# Shaping a minibinder for ribosomal silencing factor RsfS

The target is ribosomal silencing factor RsfS from Bacteroidales, and the binder is a helical protein of 94 residues. All structures and binding effects described here are computed predictions, not measurements.

Target sequence: MVVKKIENKLSQIMVEIAIKGMQDKKAKDITTIDLRNVEGSLFDYYVICTGNSPSHVDTISEAVDLEIKKSTGINPKKVEGLQNCQWVLLDYFDVIVHVMLEETRDFYKIEQMWKDAPQKHLENIE

Starting binder: GKKEEFYKHLKENSDGFGLKKVGNLEKLIKVLVEIAKKAKNRKEREEAVAEYAKNLGLSRSQVAKLMVFAFGIYQNKDLLGDDDKEFFEFLKEQ

Folding the sequences together gives this model.
């Protein structure tokens, strides 16, 4: 119980830090999905955003990585997709960060996959 | 068309994500197509994908990507023909 409560608090903090990294690099359409009450889920949170080019996706991904490392000392367990930056996934165990091109995000419709889970859609920062 | 755009997305993202642990791309796509055709709902699809990924020793991040791939195939299952051969021949030509 106590250990799980501490882990939930860290995951929520990591979500907020990921959002900060995304906003600092002007990522669009930042969305969080709370998977904690989804039966069979392996993860607690998705944090999703859109970059407007592969180089922007790369920049956002780097900013999230650096911000979480600076704030928590935690490195991602795995990073996928850096080769072409159409869809980068940063795996923080309970928190999965998705940085995607708009067309890739529209194609896979991750939000619709989890439409029954609580979601937050943040306003873009100009 | 839409079918060709769908196959292009699968190939480009599969190459970029290091999904080599699933063997070859044709095998991965064949399994995901079967899951998409047989699963009646999201829960069945997610369970089947998770079981497949576990049998291959995939990481949690790769399971997350595999589930997104399976959902993408499910959303586009009407674009697949009655015979998966057309889909696999398209991939071979890429």

The starting design sits on the target mainly through helices 1 and 4. In helix 1, F6 and H9 lie against target F107, while F17 reaches target E80, G81 and W87. In helix 4, R60 and A64 meet target F43, V68 nestles among target W87, Y108 and I110, and F71 covers target Q112 and M113.

Each variant is built on, and compared with, the best design so far, called the template. Mutations are always in the binder, and the target's residues are identified as such.

## 1. H9->K/N13->D

In helix 1, H9 rests against target T104 and F107, while N13 only grazes target Q86, W87, T104 and Y108. For this variant, we'd expect stronger binding than the template's, and both mutations are carried forward.

K9 keeps the old contacts and adds a hydrogen bond to target T104, and D13 hydrogen bonds to target Y108. A carboxylate is a good acceptor for a tyrosine hydroxyl, though either mutation could be responsible for the gain.

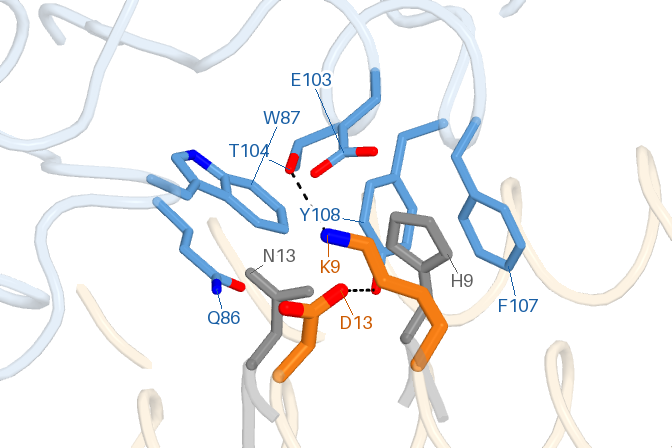
H9->K/N13->D near target T104, F107 and Y108, with old side chains in gray, new ones in orange and target residues in blue. Each close-up shows one of several predicted models, with close polar atoms joined by dashes; the text counts only contacts that most of the models share.

## 2. R60->I/Q94->F

R60, in helix 4, touches target F43 and F93, hydrogen bonds to the latter's backbone and forms a salt bridge with target D91. Binder loop residue Q94 has no stable target contact. The variant is predicted to be affinity-lowering and is set aside.

It yields no reliable model of the complex. Isoleucine cannot supply arginine's polar bonds, a plausible cause, although Q94->F may contribute.

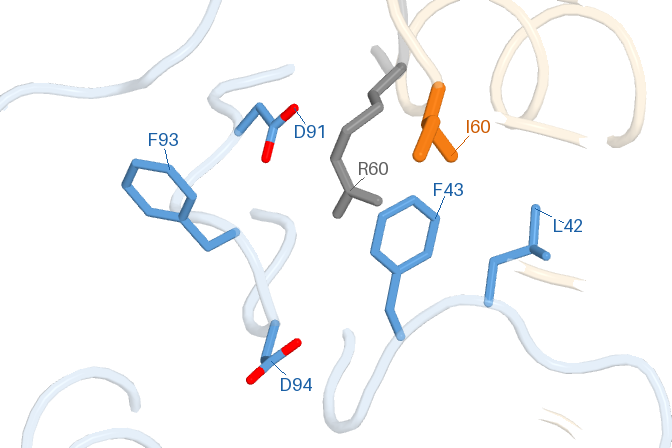
R60->I beside target L42, F43, D91 and F93.

## 3. F69->L

F69, in helix 4, leans on target Y108. The computed consequence of F69->L for complex formation is a loss, so the template stays.

L69 touches both target W87 and Y108, but the binder shifts, and its R42 leaves target W114. The smaller side chain may seat this template less well.

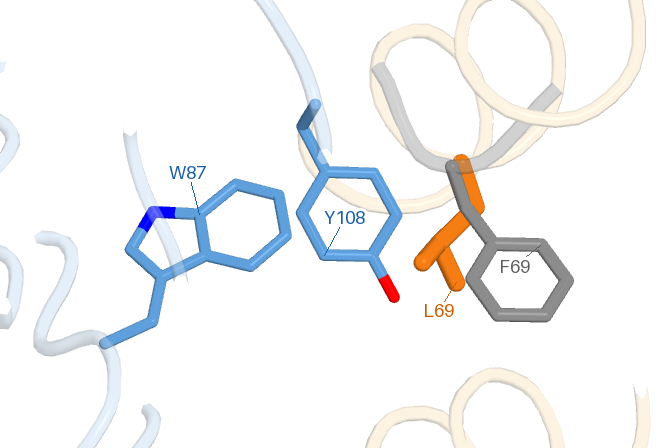
F69->L with target W87 and Y108.

## 4. E46->Q/S61->Y/F69->E

E46, in helix 3, touches target W114. S61, in helix 4, lies by target K78 and hydrogen bonds to target E80, and F69 contacts target Y108. Together these mutations are expected to lower affinity sharply, and none is kept.

No dependable pose emerges. Tyrosine may crowd the space that serine occupies, and glutamate brings a charge against an aromatic surface, but the effects cannot be separated.

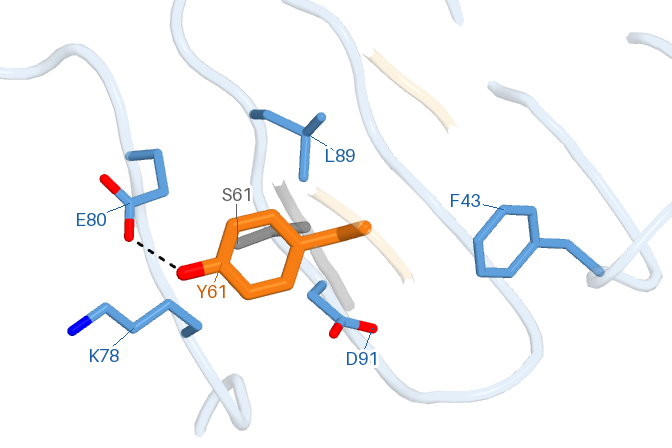
S61->Y near target K78, E80 and D91.

## 5. R42->Q/V68->A

The binder's R42, in helix 3, touches target W114, and V68 sits among target W87, Y108 and I110. Relative to the template, the pair weakens the predicted association and is dropped.

The binder cannot be placed with confidence. Alanine would leave a hydrophobic hollow underfilled, which is a likely cost, though R42->Q may also matter.

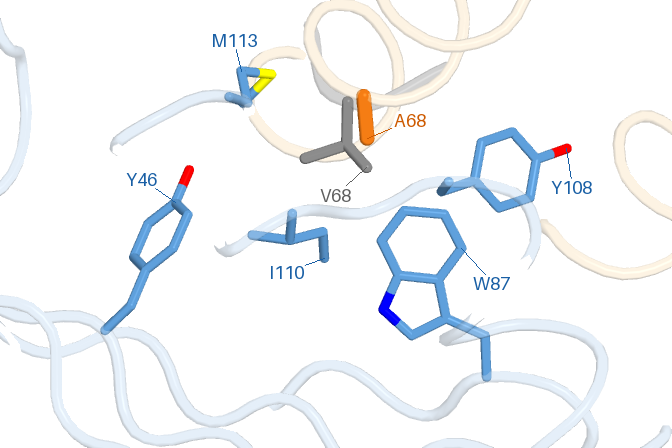
V68->A among target W87, Y108 and I110.

## 6. E47->K

E47, in helix 3, makes no lasting contact with the target. With E47->K, we'd expect tighter binding than the template's, and the mutation is carried forward.

K47 makes no lasting contact either. Elsewhere, binder R42 trades target W114 for target M113, hydrogen bonding to its backbone, and binder M67 also reaches that methionine. The benefit seems indirect, perhaps because reversing the charge suits a target with many acidic residues.

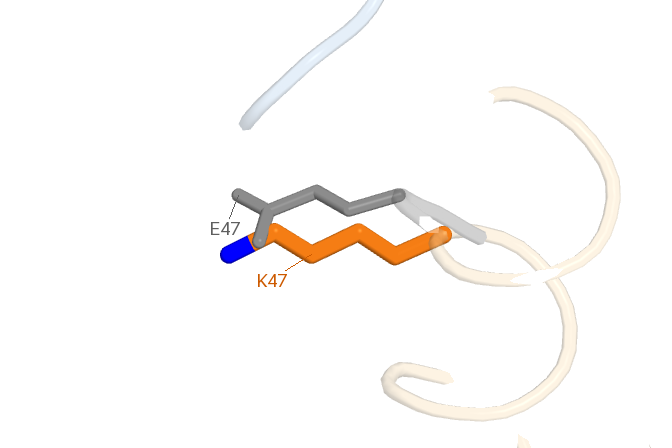
E47->K, with the old binder laid onto the new pose and no target residue near enough to draw.

## 7. D13->E/R42->S/V68->A/F69->R

D13 hydrogen bonds to target Y108, and binder R42 to the backbone of target Q112 and M113. V68 and F69 both touch target Y108, with V68 also meeting target W87 and I110. The variant is predicted to be strongly affinity-lowering and is discarded.

There is no trustworthy pose to inspect. Three of the mutations alter partners of target Y108, so disruption there is a reasonable guess.

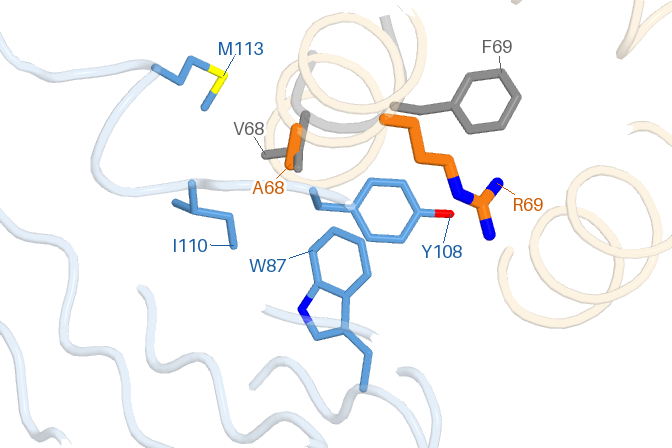
V68->A/F69->R near target W87, Y108 and I110.

## 8. K43->H/R60->V/V63->A/K65->E

Binder K43, in helix 3, forms a salt bridge with target E39. In helix 4, R60 hydrogen bonds to the backbone of target L42 and F93, V63 touches target L42, and K65 spans target E80, W87 and L89, bonding to the tryptophan's backbone. For complex formation, the modelled result is a loss, and the template stands.

H43 gives up the salt bridge, V60 touches only target F43, and A63 scarcely reaches target L42. E65 puts a negative charge beside target E80. Any of these could be costly.

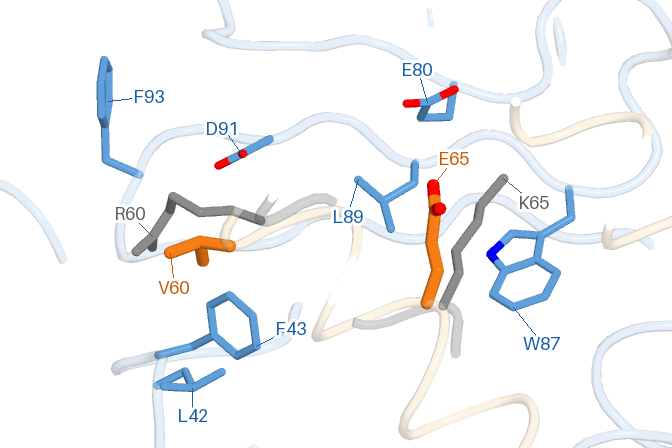
R60->V/K65->E with target L42, F43, E80, W87 and F93.

## 9. F71->S

F71, in helix 4, lies across target K109, Q112 and M113. F71->S is expected to reduce affinity and is not retained.

S71 reaches only target M113. A small polar side chain probably cannot bury the surface that the ring covers.

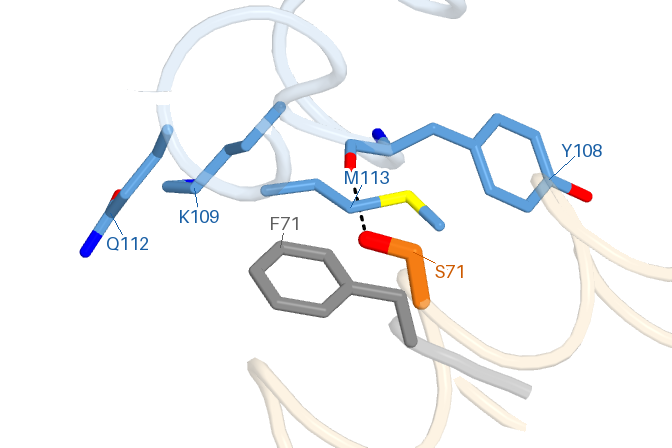
F71->S beside target K109, Q112 and M113.

## 10. R60->L

R60 rests on target F43 and F93 and hydrogen bonds to the backbone of target L42 and F93. Compared with the template, R60->L greatly weakens the predicted association, so arginine stays.

No convincing complex is obtained. This mutation isolates position 60, and it agrees with the isoleucine and valine variants: hydrophobic contact apparently cannot replace a charged group that donates hydrogen bonds to these target loops.

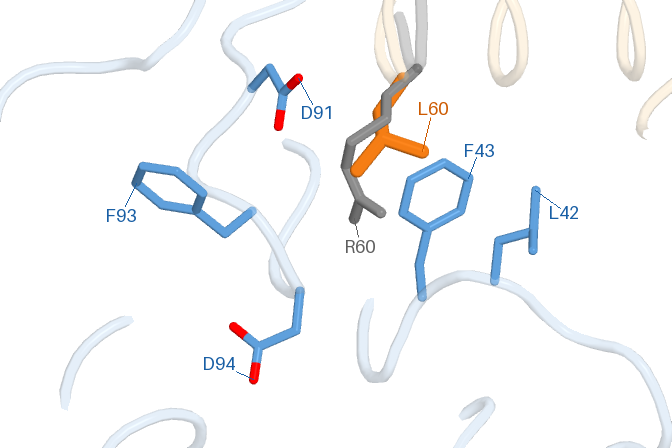
R60->L near target L42, F43, F93 and D94.

## 11. F17->L/R60->K/V63->T/K65->T

F17 touches target W87, R60 bonds to the backbone of target L42 and F93, and V63 contacts target L42. K65 lies along target E80, W87 and L89. Here we'd expect much stronger binding than the template's, and all four mutations are carried forward.

K60 preserves both backbone hydrogen bonds, as a long, positively charged donor can. L17 touches target E80 and W87, T63 still meets target L42, and T65 merely brushes target L89. Binder L10 now reaches target Y108. The helices may settle better with these smaller side chains, but the contacts do not single out a cause.

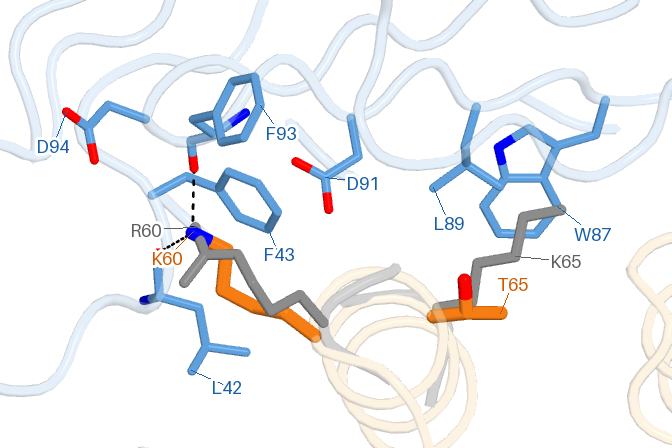
R60->K/K65->T with target L42, F43, W87, L89 and F93.

## 12. D13->F/L17->W/T63->D

D13 hydrogen bonds to target Y108, L17 touches target E80 and W87, and T63 sits against target L42. The variant is predicted to be severely affinity-lowering and is left behind.

Its placement on the target is uncertain. Two large rings may overcrowd helix 1 while removing a hydrogen bond, and aspartate is a poor partner for leucine.

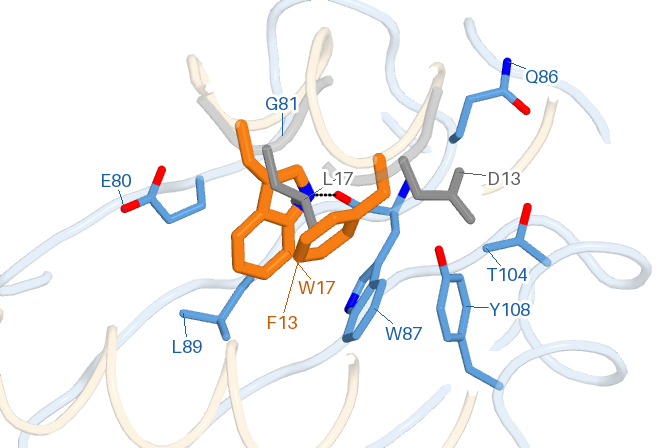
D13->F/L17->W near target E80, W87 and Y108.

## 13. F6->W/G16->Q/L17->R

In helix 1, F6 contacts target F107, G16 skims target G81 and N84, and L17 meets target E80 and W87. The predicted effect on complex formation is a loss, leaving the template unchanged.

W6 keeps its partner, and Q16 hydrogen bonds to the backbone of target Q83. R17 forms a salt bridge with target E80 and bonds to the backbone of target W87. However, binder A64 leaves target F43 and binder F69 leaves target W87. Extra bulk on helix 1 may buy local bonds at the expense of helix 4's fit.

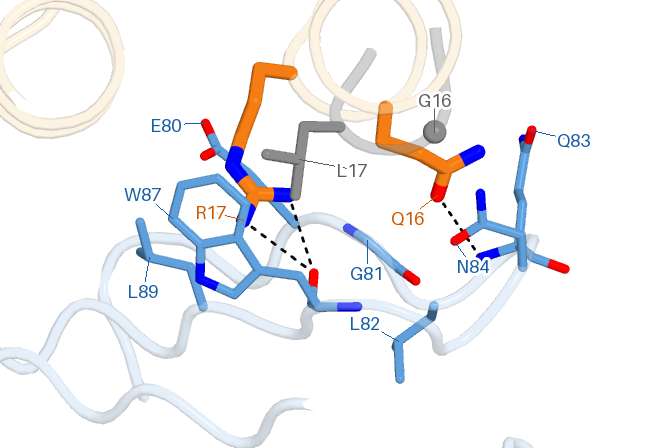
G16->Q/L17->R with target E80, G81, Q83, N84 and W87.

## 14. K43->S/T65->I

Binder K43 pairs with target E39, and T65 lightly touches target L89. These mutations are expected to leave affinity roughly intact, and the template is retained.

S43 loses the salt bridge, while I65 gains contact with target E80 and L89. Either the effects cancel or neither position matters much here.

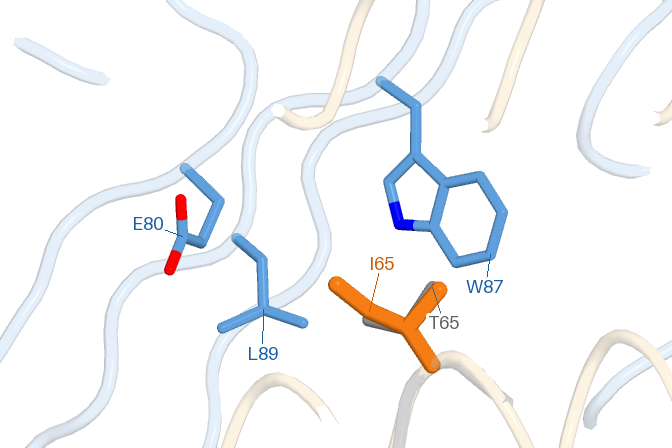
T65->I beside target E80, W87 and L89.

## 15. K43->Y/F71->M

Binder K43 has its salt bridge to target E39, and F71 covers target K109, Q112 and M113. Relative to the template, the modelled association weakens, and the pair is dropped.

Y43 touches target E39 without the charge pairing. M71, like serine before it, reaches only target M113. This suggests that the ring's breadth matters, though K43->Y may share the cost.

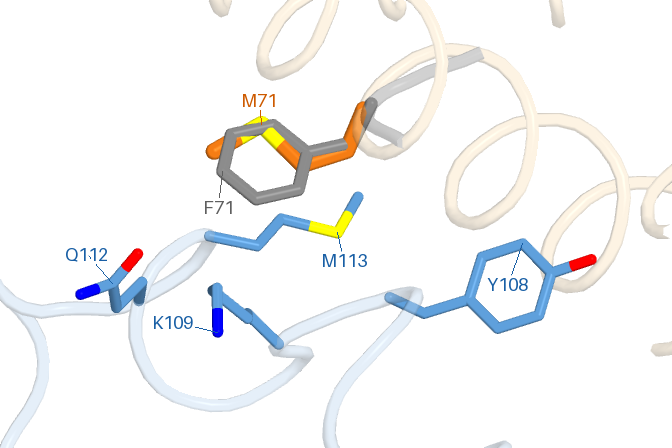
F71->M with target K109, Q112 and M113.

## 16. D15->Q/L17->Q/F69->L

D15, in helix 1, has no persistent target contact. L17 touches target E80 and W87, and F69 touches target W87 and Y108. For this variant, we'd expect binding to exceed the template's, and all three mutations are carried forward.

Q17 hydrogen bonds to the backbone of target W87, L69 stays against target Y108, and Q15 remains clear of the target. New hydrogen bonds also join binder S61 to target D91, and the backbone of binder G16 to that of target G81. These polar links may explain the gain. F69->L alone was unfavorable earlier, so either its effect depends on context or the other mutations outweigh it.

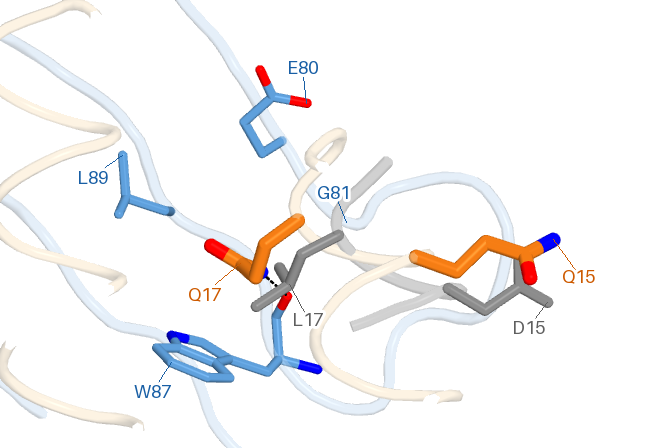
D15->Q/L17->Q near target E80, G81, W87 and L89.

## 17. Q17->L/L69->M

Q17 rests on target W87 and bonds to its backbone, while L69 touches target Y108. The variant is predicted to be affinity-lowering and is not adopted.

L17 contacts target E80 and W87, and M69 contacts target W87 and Y108. Leucine cannot make glutamine's hydrogen bond, and the bond from binder S61 to target D91 also disappears. The added nonpolar contact seems insufficient to compensate.

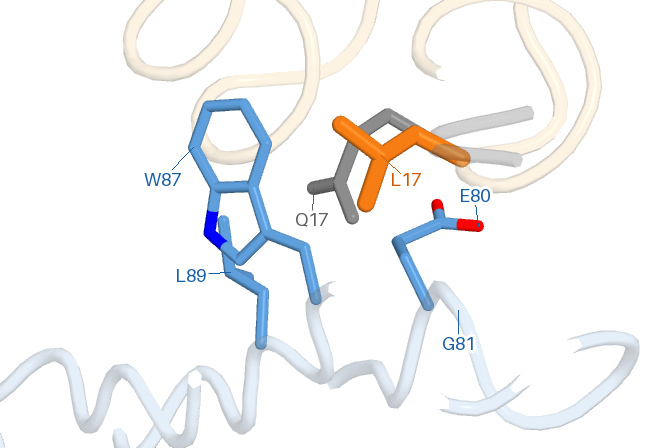
Q17->L with target E80, G81, W87 and L89.

## 18. F6->Y/Q17->T/E46->M

F6 touches target F107, Q17 bonds to the backbone of target W87, and E46 just grazes target M113 and W114. The computed consequence for complex formation is a large loss, so the template holds.

Y6 keeps its contact, and M46 settles against target M113 and W114. T17 touches target W87 and L89 but makes no backbone bond, perhaps because it is too short. Binder S61 again loses its bond to target D91. The missing bonds are suspects, though no mutation is isolated.

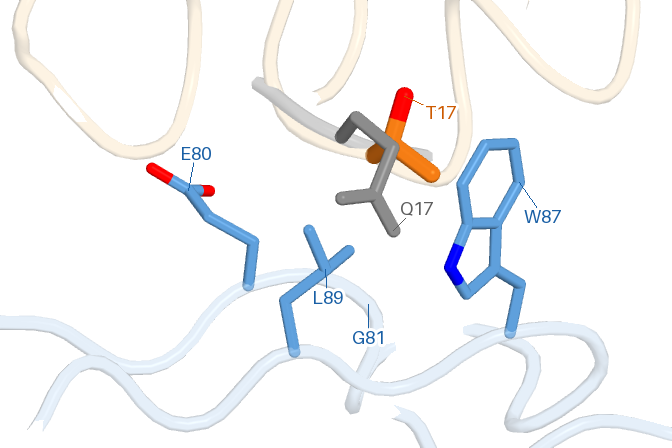
Q17->T beside target E80, W87 and L89.

## 19. F6->L

F6 lies against target F107. F6->L is expected to leave affinity essentially unchanged, and the template keeps phenylalanine.

L6 maintains the contact, although binder K9 no longer rests against target T104. This position appears not to require an aromatic ring.

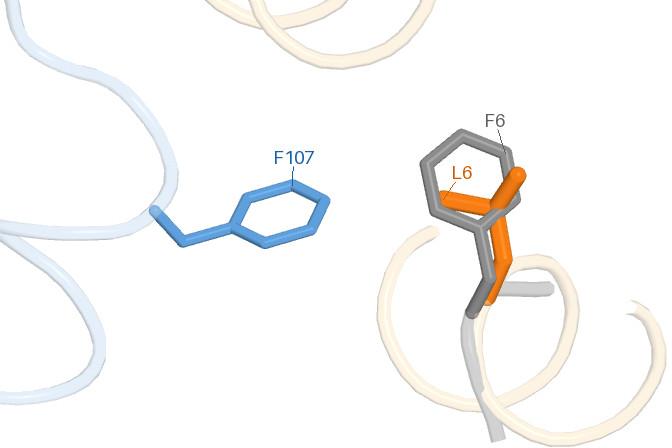
F6->L with target F107.

## What the target wants from a binder

The best design is variant 16, which has a confidently modelled interface and is predicted to bind much more strongly than the start. It carries H9->K/N13->D/D15->Q/F17->Q/E47->K/R60->K/V63->T/K65->T/F69->L.

Final binder: GKKEEFYKKLKEDSQGQGLKKVGNLEKLIKVLVEIAKKAKNRKEREKAVAEYAKNLGLSKSQTATLMVLAFGIYQNKDLLGDDDKEFFEFLKEQ

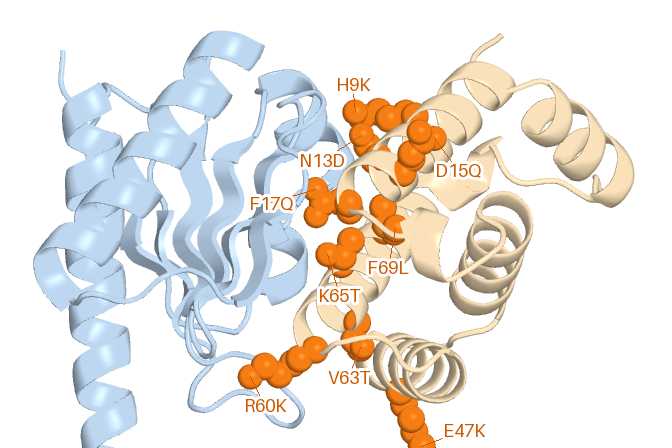
The whole final complex, with the target in pale blue, the binder in pale orange and side chains that differ from the start as orange spheres.

On helix 4, the predictions favor a long, positively charged donor at position 60. Here lysine bonds to the backbone of target L42 and F93 and forms a salt bridge with target D94. They also favor a broad aromatic ring at 71, over target K109, Q112 and M113. The support is clearest for these two positions. Variants with several mutations suggest keeping valine at 68 and phenylalanine or leucine at 69 against the target's W87 and Y108 patch, with a small serine at 61 near target D91.

On helix 1, the predictions favor well-placed polar groups: K9 for target T104, D13 for target Y108 and Q17 for the backbone of target W87, with glycine at 16 close to target G81. Position 6 accepts phenylalanine or leucine against target F107. Outside the contact surface, lysine is preferred to glutamate at 47.

The changes to avoid are aliphatic side chains at 60 and loss of the ring at 71. Less certainly, the predictions also disfavor alanine at 68, charges at 69, an acid at 65 beside target E80, and added bulk at 13, 16 and 17.